Editing an antibody against a Streptomyces DUF7739 protein

The antibody in this post covers a mostly helical patch on a DUF7739 domain-containing protein from Streptomyces. Its heavy chain sits over two helices and the loop between them, while its light chain reaches across to a neighboring stretch of helix and loop.

Target sequence: MSSWSISHGTSEGGRLHCAYGSTAVLARHLAHVLSAADWRSIKWVFDRPRGAPFAVADTAASRIADVLYRACGHELMPEVWAVMAYDLAVTADRAAGSREPWTWT

Starting antibody Fv: VH: EVKLVESGGGLVKPGGSLKLSCTASGISILYKQMSWVRQIPEKRLEWVASINVIGKPYYPDSVKGRFTISRDNVRNILYLQMSSLRSEDTALYYCARGIGFGYWGQGTLVTVSS VL: DIVMTQAAFSNPVTLGTSASISCRSTKSIDESDRYSDLYWYLQKPGQSPQLLIYQISKRVSGVPDRFSSSGSGTDFTLRISRVEAEDVGVYYCAQSYGYTTTFGGGTKLEIK

Co-folded model of the target and the binder:
């Protein structure tokens, strides 16, 4: 199975698993409902090569979580993708709150 | 079928209180921003309150300190607690779902009159 | 303190012709501003408002392509080509900034 394993704050906690295909579809929905400026601010996370781990600083993770909460809460965001955006936002938010990097592996 | 149904409106004296409810069916509020918007019939719309997906509320200065928005995600109900009501609060109060207000109820009338 | 300005009435239009509705904001909508957006709503007689346009020019699914919206900065226009009887109502623009929203006063579209 080809998926991202996304940190949930501390390295001791469970991880969120997102199939590469699911993150690609989510990105299209994010681009559709977010303002151009909001999308540009987070697009780089979704443009990363599959299977190439990366980390996001806690301050950037906090800003990304806020953008994802707005996308989730947008009326035109379909419910399935709103759930995924919310779950992803929570992981970034928890990493920021723990002052740890938000990691995708 | 998606429905948002407001209730709790009525006649109240200045300085009084009312609590409005909005029951959603056929659609969940759990992952959406929810809002109240009011309208004097055939006059302008005015945003009154919003509550985001993590429960943080937002208000314009005209109602801040007097109104409290809250949500019960389990029961799928949005609330607006109004206090210190004034005649200028008389309006039809709509419940609206999502940023962008994609779904609206039919409204509940609040009349503030001595 | 954002103010959205619309004329209260459009010129009455003949069915099948075009109408334009203008909206002006005291706060510029800047492409770099993460928190700004512009919407158009229609309130048909006796009904609740309905969302037509978001992000200045994007139509909500199901809105006919005869509705279009354009503009930048502080000036925005909703155009309705081939006006139909069902288009009668009041059109509101609104600007969001962060979590706040301000509506224009509405423009009533009338058929001759």
């Amino acid at each position: 199975m080809s998926s991202w394993s996304i940190s949930h704050g501390t390295s001791e906690g469970g991880r969120l698993h997102c199939a590469y295909g699911s993150t690609a579809v989510l990105a299209r929905h994010l681009a559709h409902v977010l303002s151009a400026a909001d999308w540009r601010s987070i697009k780089w996370v979704f443009d990363r090569p599959r299977g190439a781990p990366f980390a996001v600083a806690d301050t950037a993770a906090s800003r990304i979580a806020d953008v994802l909460y707005r996308a989730c809460g947008h009326e035109l965001m379909p419910e399935v993708w709103a759930v995924m955006a919310y779950d992803l936002a929570v992981t970034a938010d928890r990493a920021a709150g723990s002052r740890e990097p938000w990691t995708w592996t | 079928e998606v429905k948002l149904v407001e209730s709790g409106g009525g006649l109240v004296k200045p300085g009084g209180s009312l609590k409005l409810s909005c029951t959603a069916s056929g659609i969940s509020i759990l992952y959406k921003q929810m809002s109240w918007v009011r309208q004097i019939p055939e006059k302008r719309l005015e945003w009154v309150a919003s509550i985001n997906v993590i429960g943080k509320p937002y208000y314009p200065d005209s109602v801040k300190g007097r109104f409290t928005i809250s949500r019960d995600n389990v029961r799928n109900i949005l609330y607006l607690q109004m206090s210190s009501l004034r005649s200028e609060d008389t309006a039809l109060y709509y419940c609206a779902r999502g940023i962008g207000f994609g779904y609206w109820g039919q409204g509940t009338l609040v009349t503030v009159s001595s | 303190d954002i103010v959205m300005t619309q004329a209260a009435f459009s010129n009455p239009v003949t069915l099948g012709t075009s109408a334009s509705i203008s909206c002006r904001s005291t706060k510029s909508i800047d492409e770099s501003d993460r928190y700004s957006d512009l919407y158009w709503y229609l309130q048909k007689p006796g009904q609740s408002p309905q969302l037509l346009i978001y992000q200045i020019s994007k139509r909500v699914s199901g809105v006919p392509d005869r509705f279009s919206s354009s503009g930048s900065g502080t000036d925005f226009t909703l155009r309705i080509s081939r006006v139909e009887a069902e288009d009668v109502g009041v059109y509101y623009c609104a600007q969001s900034y962060g979590y706040t929203t301000t509506f224009g006063g509405g423009t009533k579209l009338e058929i001759k």

All structures and binding effects here are computed predictions, and experiments might show something different. H: and L: mark heavy and light chain residues, and target residues have no prefix. Numbering runs sequentially along each chain. Each design is made from and compared with the best design so far, initially the starting antibody.

The first design combines L:E31P and L:R34L, and the predicted effect is negative. In CDR-L1, L:E31 has no steady contact, while L:R34 lies against A37, D38 and S41. Leucine removes a positive charge near D38 and proline constrains the loop. Either could matter, but the variant cannot be placed reliably on the target.

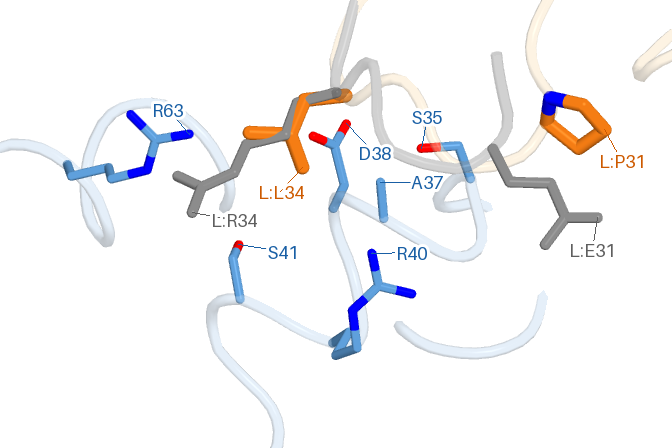
L:R34L and L:E31P near S35, A37, D38, R40 and S41, with old side chains gray, new ones orange and target residues blue. Only one of the repeated predictions is pictured each time, with dashes for its possible hydrogen bonds; some don't hold up in repeat predictions, and the text doesn't count them.

With H:Y31F, L:E31Q and L:R34G, the predicted effect is negative. H:Y31 rests on a largely hydrophobic patch of C72, V83 and Y86. Phenylalanine keeps its ring but drops the hydroxyl, and glycine removes the L:R34 side chain altogether. The new contacts are uncertain.

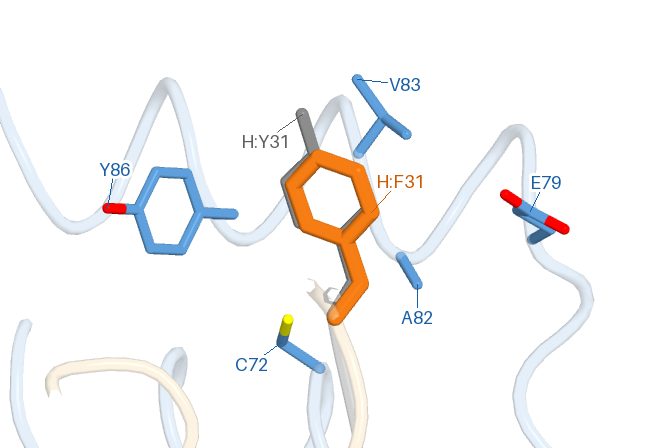
H:Y31F beside C72, V83 and Y86.

Pairing H:I27T with L:K58R has a strongly negative predicted effect. H:I27 has no steady partner, whereas L:K58 hydrogen bonds to the backbone of target H32. Arginine's broader tip may suit that bond less well, though there is no dependable structure to check.

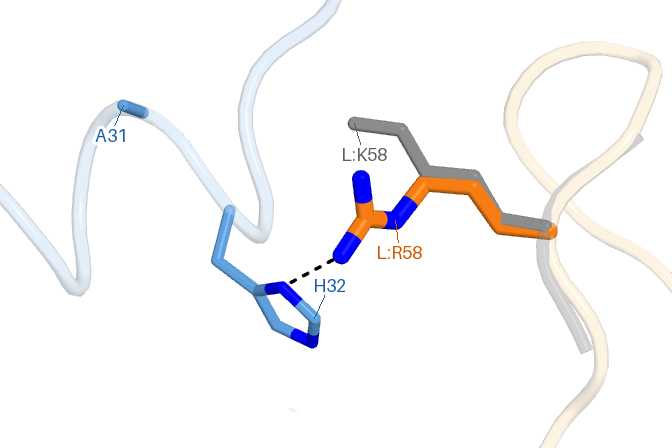
L:K58R beside target A31 and H32.

Next come H:Q33Y and H:V53L, whose predicted effect is strongly negative. H:Q33 bonds backbone to backbone with G73, and H:V53 touches Y69 and Y86. Both replacements are bigger, so crowding is plausible, although their positions are unresolved.

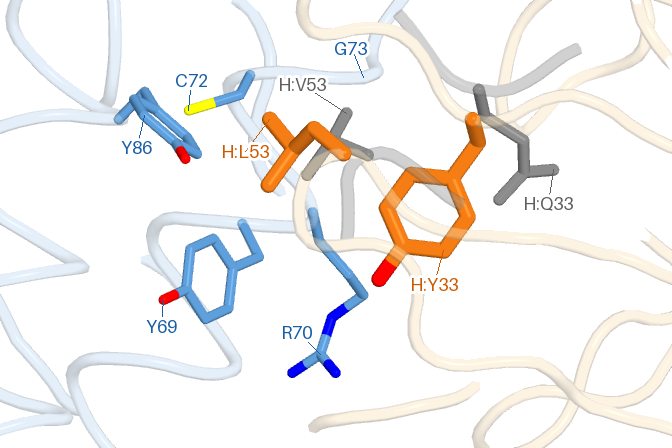
H:V53L and H:Q33Y near Y69, G73 and Y86.

For H:R97A with H:I99Y, the predicted effect is strongly negative. In CDR-H3, H:R97 forms a salt bridge with E75, while H:I99 nestles against R70, G73 and H74 and makes backbone hydrogen bonds with G73 and E75. No clear binding mode emerges, but alanine cannot keep the salt bridge, and tyrosine may be too large.

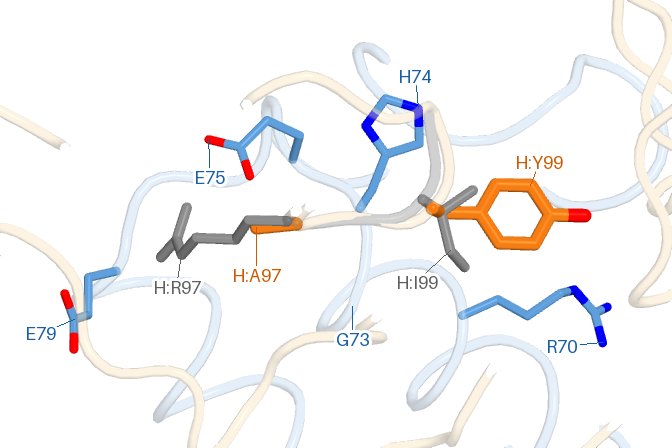
H:I99Y and H:R97A overlaid on the earlier pose, near R70, G73, H74 and E75.

Combining H:G98A, L:S36R and L:Y99I gives a strongly negative predicted effect. H:G98 grazes G73 and E75, L:S36 grazes S35, and L:Y99 leans on R70. The new arrangement is uncertain, leaving both added bulk and the loss of a ring beside arginine as possible causes.

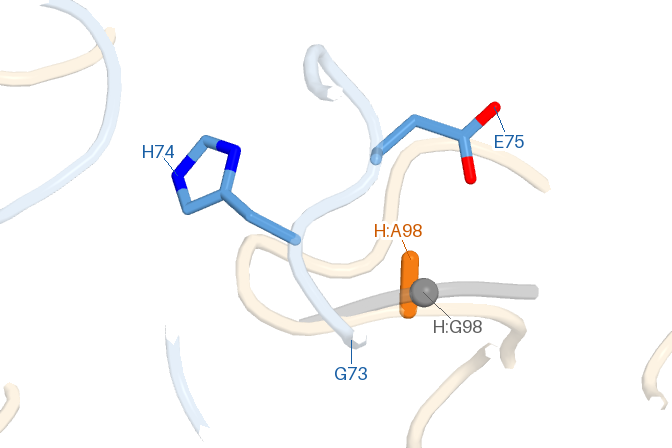
H:G98A beside G73, H74 and E75.

The edits H:Y31N, H:V53G and L:R34N have a strongly negative predicted effect. The original heavy chain pair covers Y69, C72, V83 and Y86, and L:R34 covers the helix around D38. Shrinking all of them probably sacrifices packing, though the resulting complex is poorly defined.

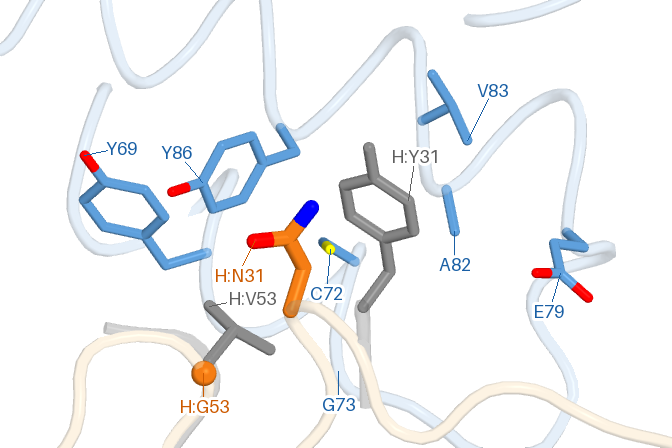
H:Y31N and H:V53G overlaid on the earlier pose, near Y69, C72, V83 and Y86.

When L:E31R joins L:Y99G, the predicted effect is negative. One edit reverses a charge that has no steady partner, and the other deletes the ring lying against R70. Lost packing is a reasonable guess, with no trustworthy structure to confirm it.

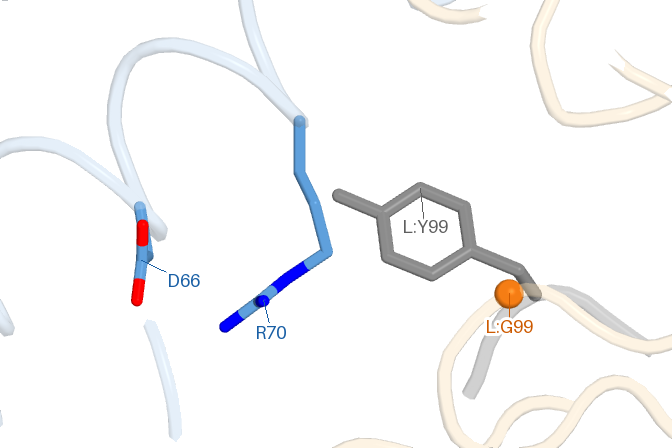
L:Y99G near D66 and R70.

With H:K32L and L:Y54L, the predicted effect is strongly negative. H:K32 touches G73 and hydrogen bonds to the backbone of C72, H74 and M77, where a helix ends and exposed carbonyls suit a positive amine. The framework residue L:Y54 bonds to target H32 and rests on H74 and L76. The variant's placement is unclear, but a leucine side chain can supply none of these hydrogen bonds.

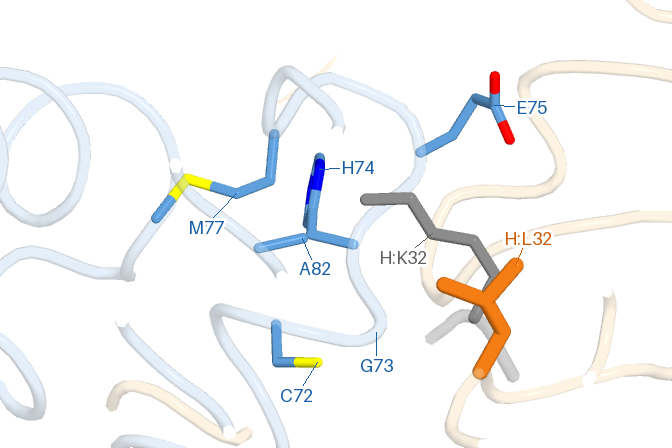
H:K32L overlaid on the earlier pose, near C72, G73, H74 and M77.

H:Y31F together with H:I54L has a strongly negative predicted effect. H:I54 lies against Y69, and H:Y31 against C72, V83 and Y86. Both swaps are chemically mild, and without a reliable new structure the contacts do not explain so large a drop.

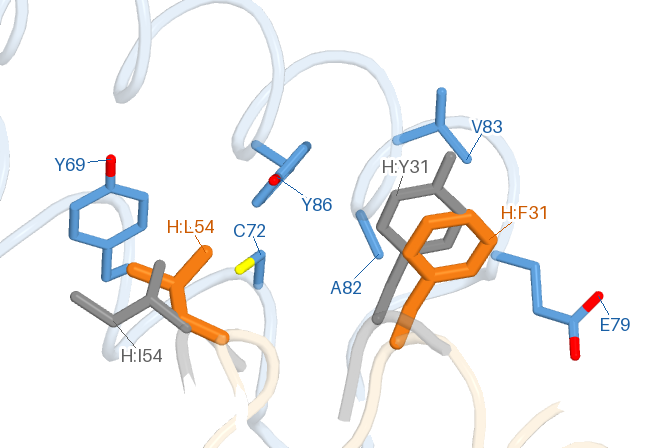
H:Y31F and H:I54L near Y69, C72, V83 and Y86.

For H:Y103I, L:Y54Q and L:Y99W, the predicted effect is strongly negative. H:Y103 meets E75, L:Y54 meets target H32, H74 and L76, and L:Y99 meets R70. Losing two rings and enlarging another may spoil the fit, although the new contacts cannot be established.

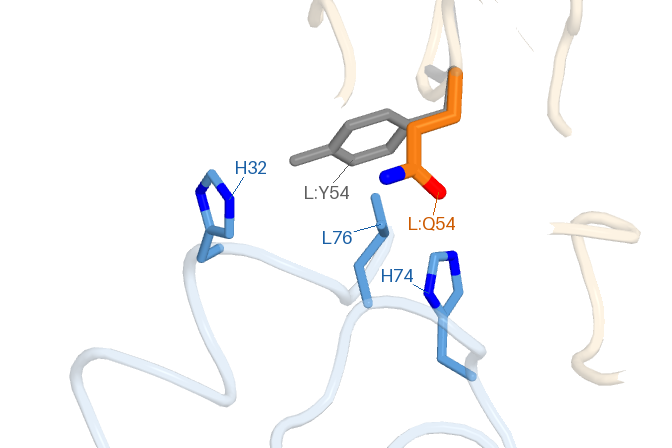
L:Y54Q overlaid on the earlier pose, near target H32, H74 and L76.

A design carrying H:V53P and L:Y54W has a negative predicted effect. Proline may distort CDR-H2 beside Y69 and Y86, while tryptophan may crowd target H32, H74 and L76. Both ideas are tentative because the antibody's position is uncertain.

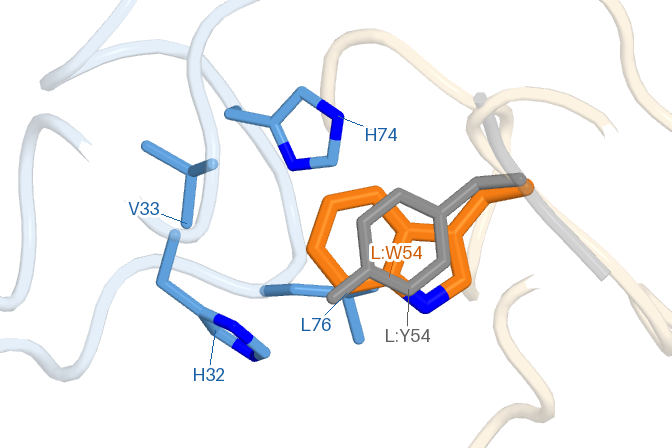
L:Y54W beside target H32, V33, H74 and L76.

With H:Y103F and L:Y54F, the predicted effect is positive. L:F54 trades the hydrogen bond to target H32 for packing against it, and keeps H74 and L76. H:F103 only brushes E75, where tyrosine made closer contact, and H:V53 gains contact with C72. The hydroxyls appear dispensable, though neither edit can be credited alone. Both carry forward in the best design so far.

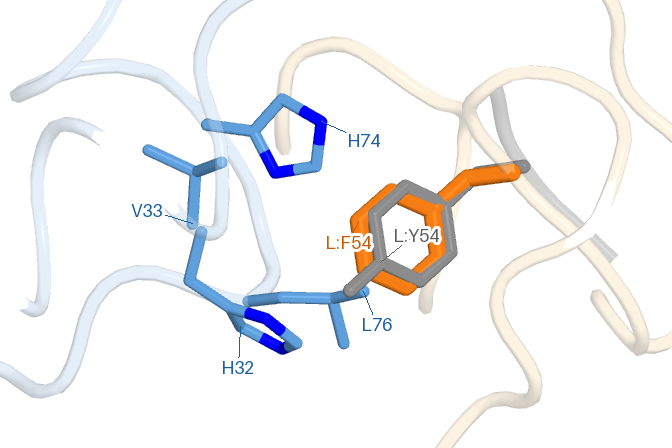
L:Y54F beside target H32, V33, H74 and L76.

Applying H:Y31F, H:N52D and L:F54Y has a strongly negative predicted effect. This removes the hydroxyl from the ring on C72, V83 and Y86, adds a charge at a position with no steady contact, and restores tyrosine beside target H32. No dependable complex results, and the cause remains open.

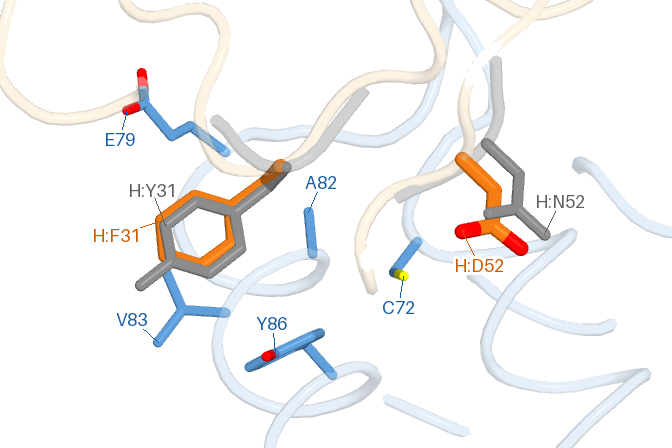
H:Y31F and H:N52D with C72, V83 and Y86.

For H:L30K, L:R34M and L:S96E, the predicted effect is positive. None of these positions holds a steady contact before or after, as L:R34 has already lost its initial packing. Elsewhere, H:K32 gains packing against H74 and E75, hinting at an indirect benefit that the edited residues' own contacts do not explain. All three edits join the best design so far.

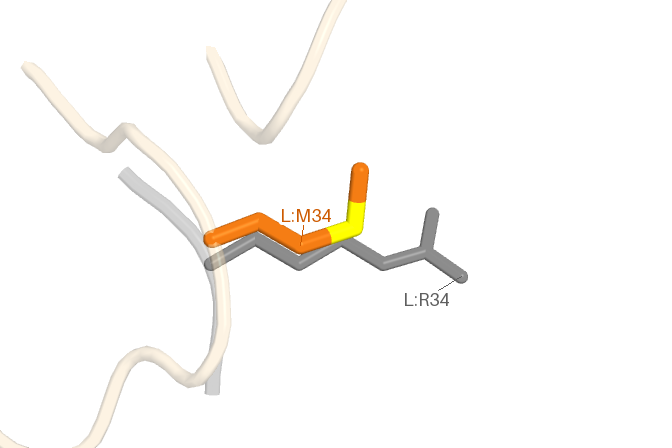
L:R34M, with no target residue close enough to draw.

The combination of H:S28Y, H:R97H and H:I99V has a strongly negative predicted effect. H:Y28 skims E79, as serine does. H:H97 replaces the salt bridge to E75 with a hydrogen bond and packing, while the shorter H:V99 keeps its backbone bonds but no longer reaches R70. H:F103 gains packing against E75, and H:K32 loses its packing against H74 and E75. The lost charge pair and thinner packing are plausible causes.

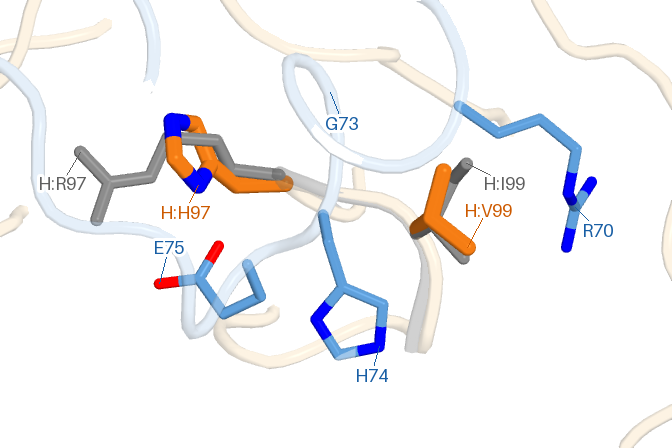
H:I99V and H:R97H near R70, G73, H74 and E75.

When H:S28I accompanies H:Y31E, the predicted effect is strongly negative. H:S28 hardly meets E79, whereas H:Y31 covers C72, V83 and Y86. Glutamate probably suits that hydrophobic patch poorly, especially with E79 nearby, but the new geometry is unresolved.

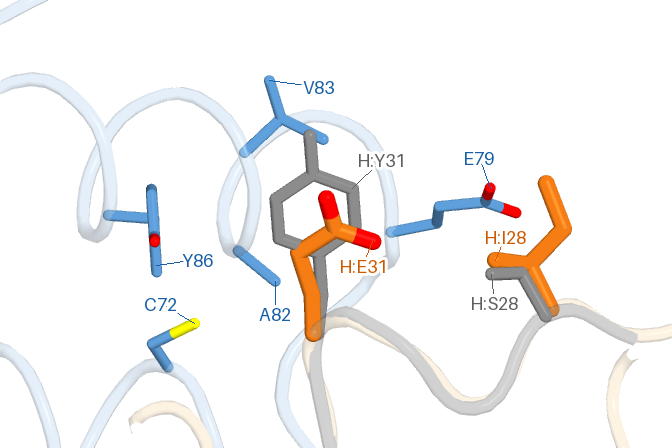
H:Y31E and H:S28I near C72, E79, V83 and Y86.

Pairing L:E31D with L:Y35F has a positive predicted effect. L:E31 has no steady contact, but L:D31 makes a backbone hydrogen bond to R40. L:Y35 touches S35, D38 and R70, whereas L:F35 lies against D38, D66, V67 and R70 and adds a backbone hydrogen bond to D38. Without its hydroxyl, the ring may settle more easily between the helices, though the two edits cannot be separated. Both are kept.

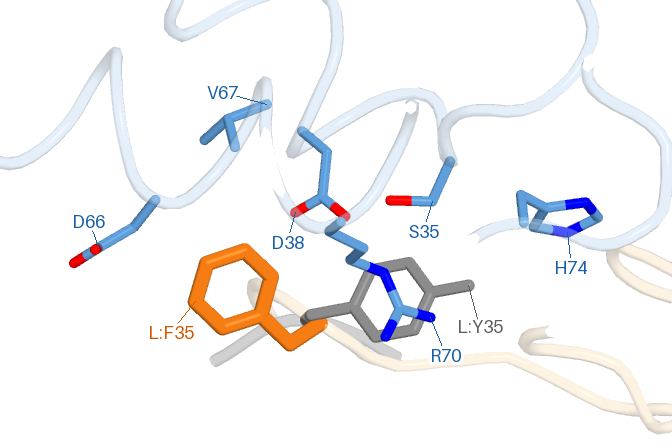
L:Y35F among S35, D38, D66, V67 and R70.

That design is the best overall, with a strongly positive predicted effect relative to the start. It carries H:L30K, H:Y103F, L:E31D, L:R34M, L:Y35F, L:Y54F and L:S96E. In its confidently modelled interface, some earlier edits now have partners: L:M34 rests on A37, D38 and S41, and L:E96 forms a salt bridge with R70.

Final sequence: VH: EVKLVESGGGLVKPGGSLKLSCTASGISIKYKQMSWVRQIPEKRLEWVASINVIGKPYYPDSVKGRFTISRDNVRNILYLQMSSLRSEDTALYYCARGIGFGFWGQGTLVTVSS VL: DIVMTQAAFSNPVTLGTSASISCRSTKSIDDSDMFSDLYWYLQKPGQSPQLLIFQISKRVSGVPDRFSSSGSGTDFTLRISRVEAEDVGVYYCAQEYGYTTTFGGGTKLEIK

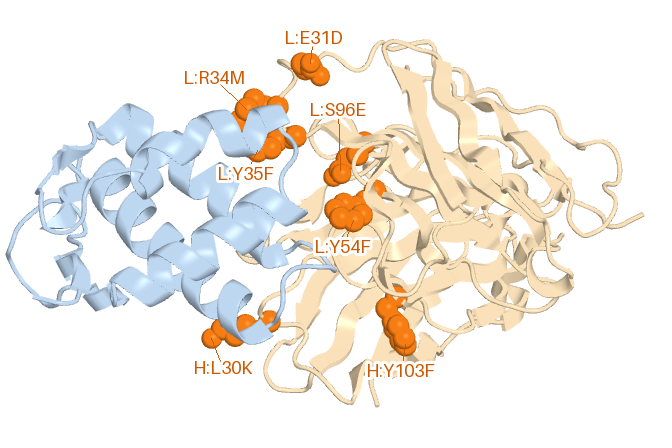
The final complex, with the target pale blue, the binder pale orange and side chains that differ from the start as orange spheres.

Against this target, the predictions favor a heavy chain that grips the stretch from C72 to M77. Lysine at H:32 bonds to its backbone, arginine at H:97 pairs with E75, and isoleucine at H:99 reaches R70 and, like H:Q33, makes backbone hydrogen bonds. Tyrosine at H:31, valine at H:53 and isoleucine at H:54 cover the adjoining hydrophobic patch.

On the light chain, they favor phenylalanine at L:54 against target H32, H74 and L76, and at L:35 between D38 and R70. Aspartate at L:31, methionine at L:34 and glutamate at L:96 accompany these rings, while L:Q55 and L:K58 bond to the target's backbone.

The predictions argue against removing the charge at H:32 or H:97, replacing H:Y31 even with phenylalanine, reshaping H:53, H:54 or H:99, and removing or enlarging the ring at L:54. Every design changes several residues at once, so each of these preferences is an inference from combinations.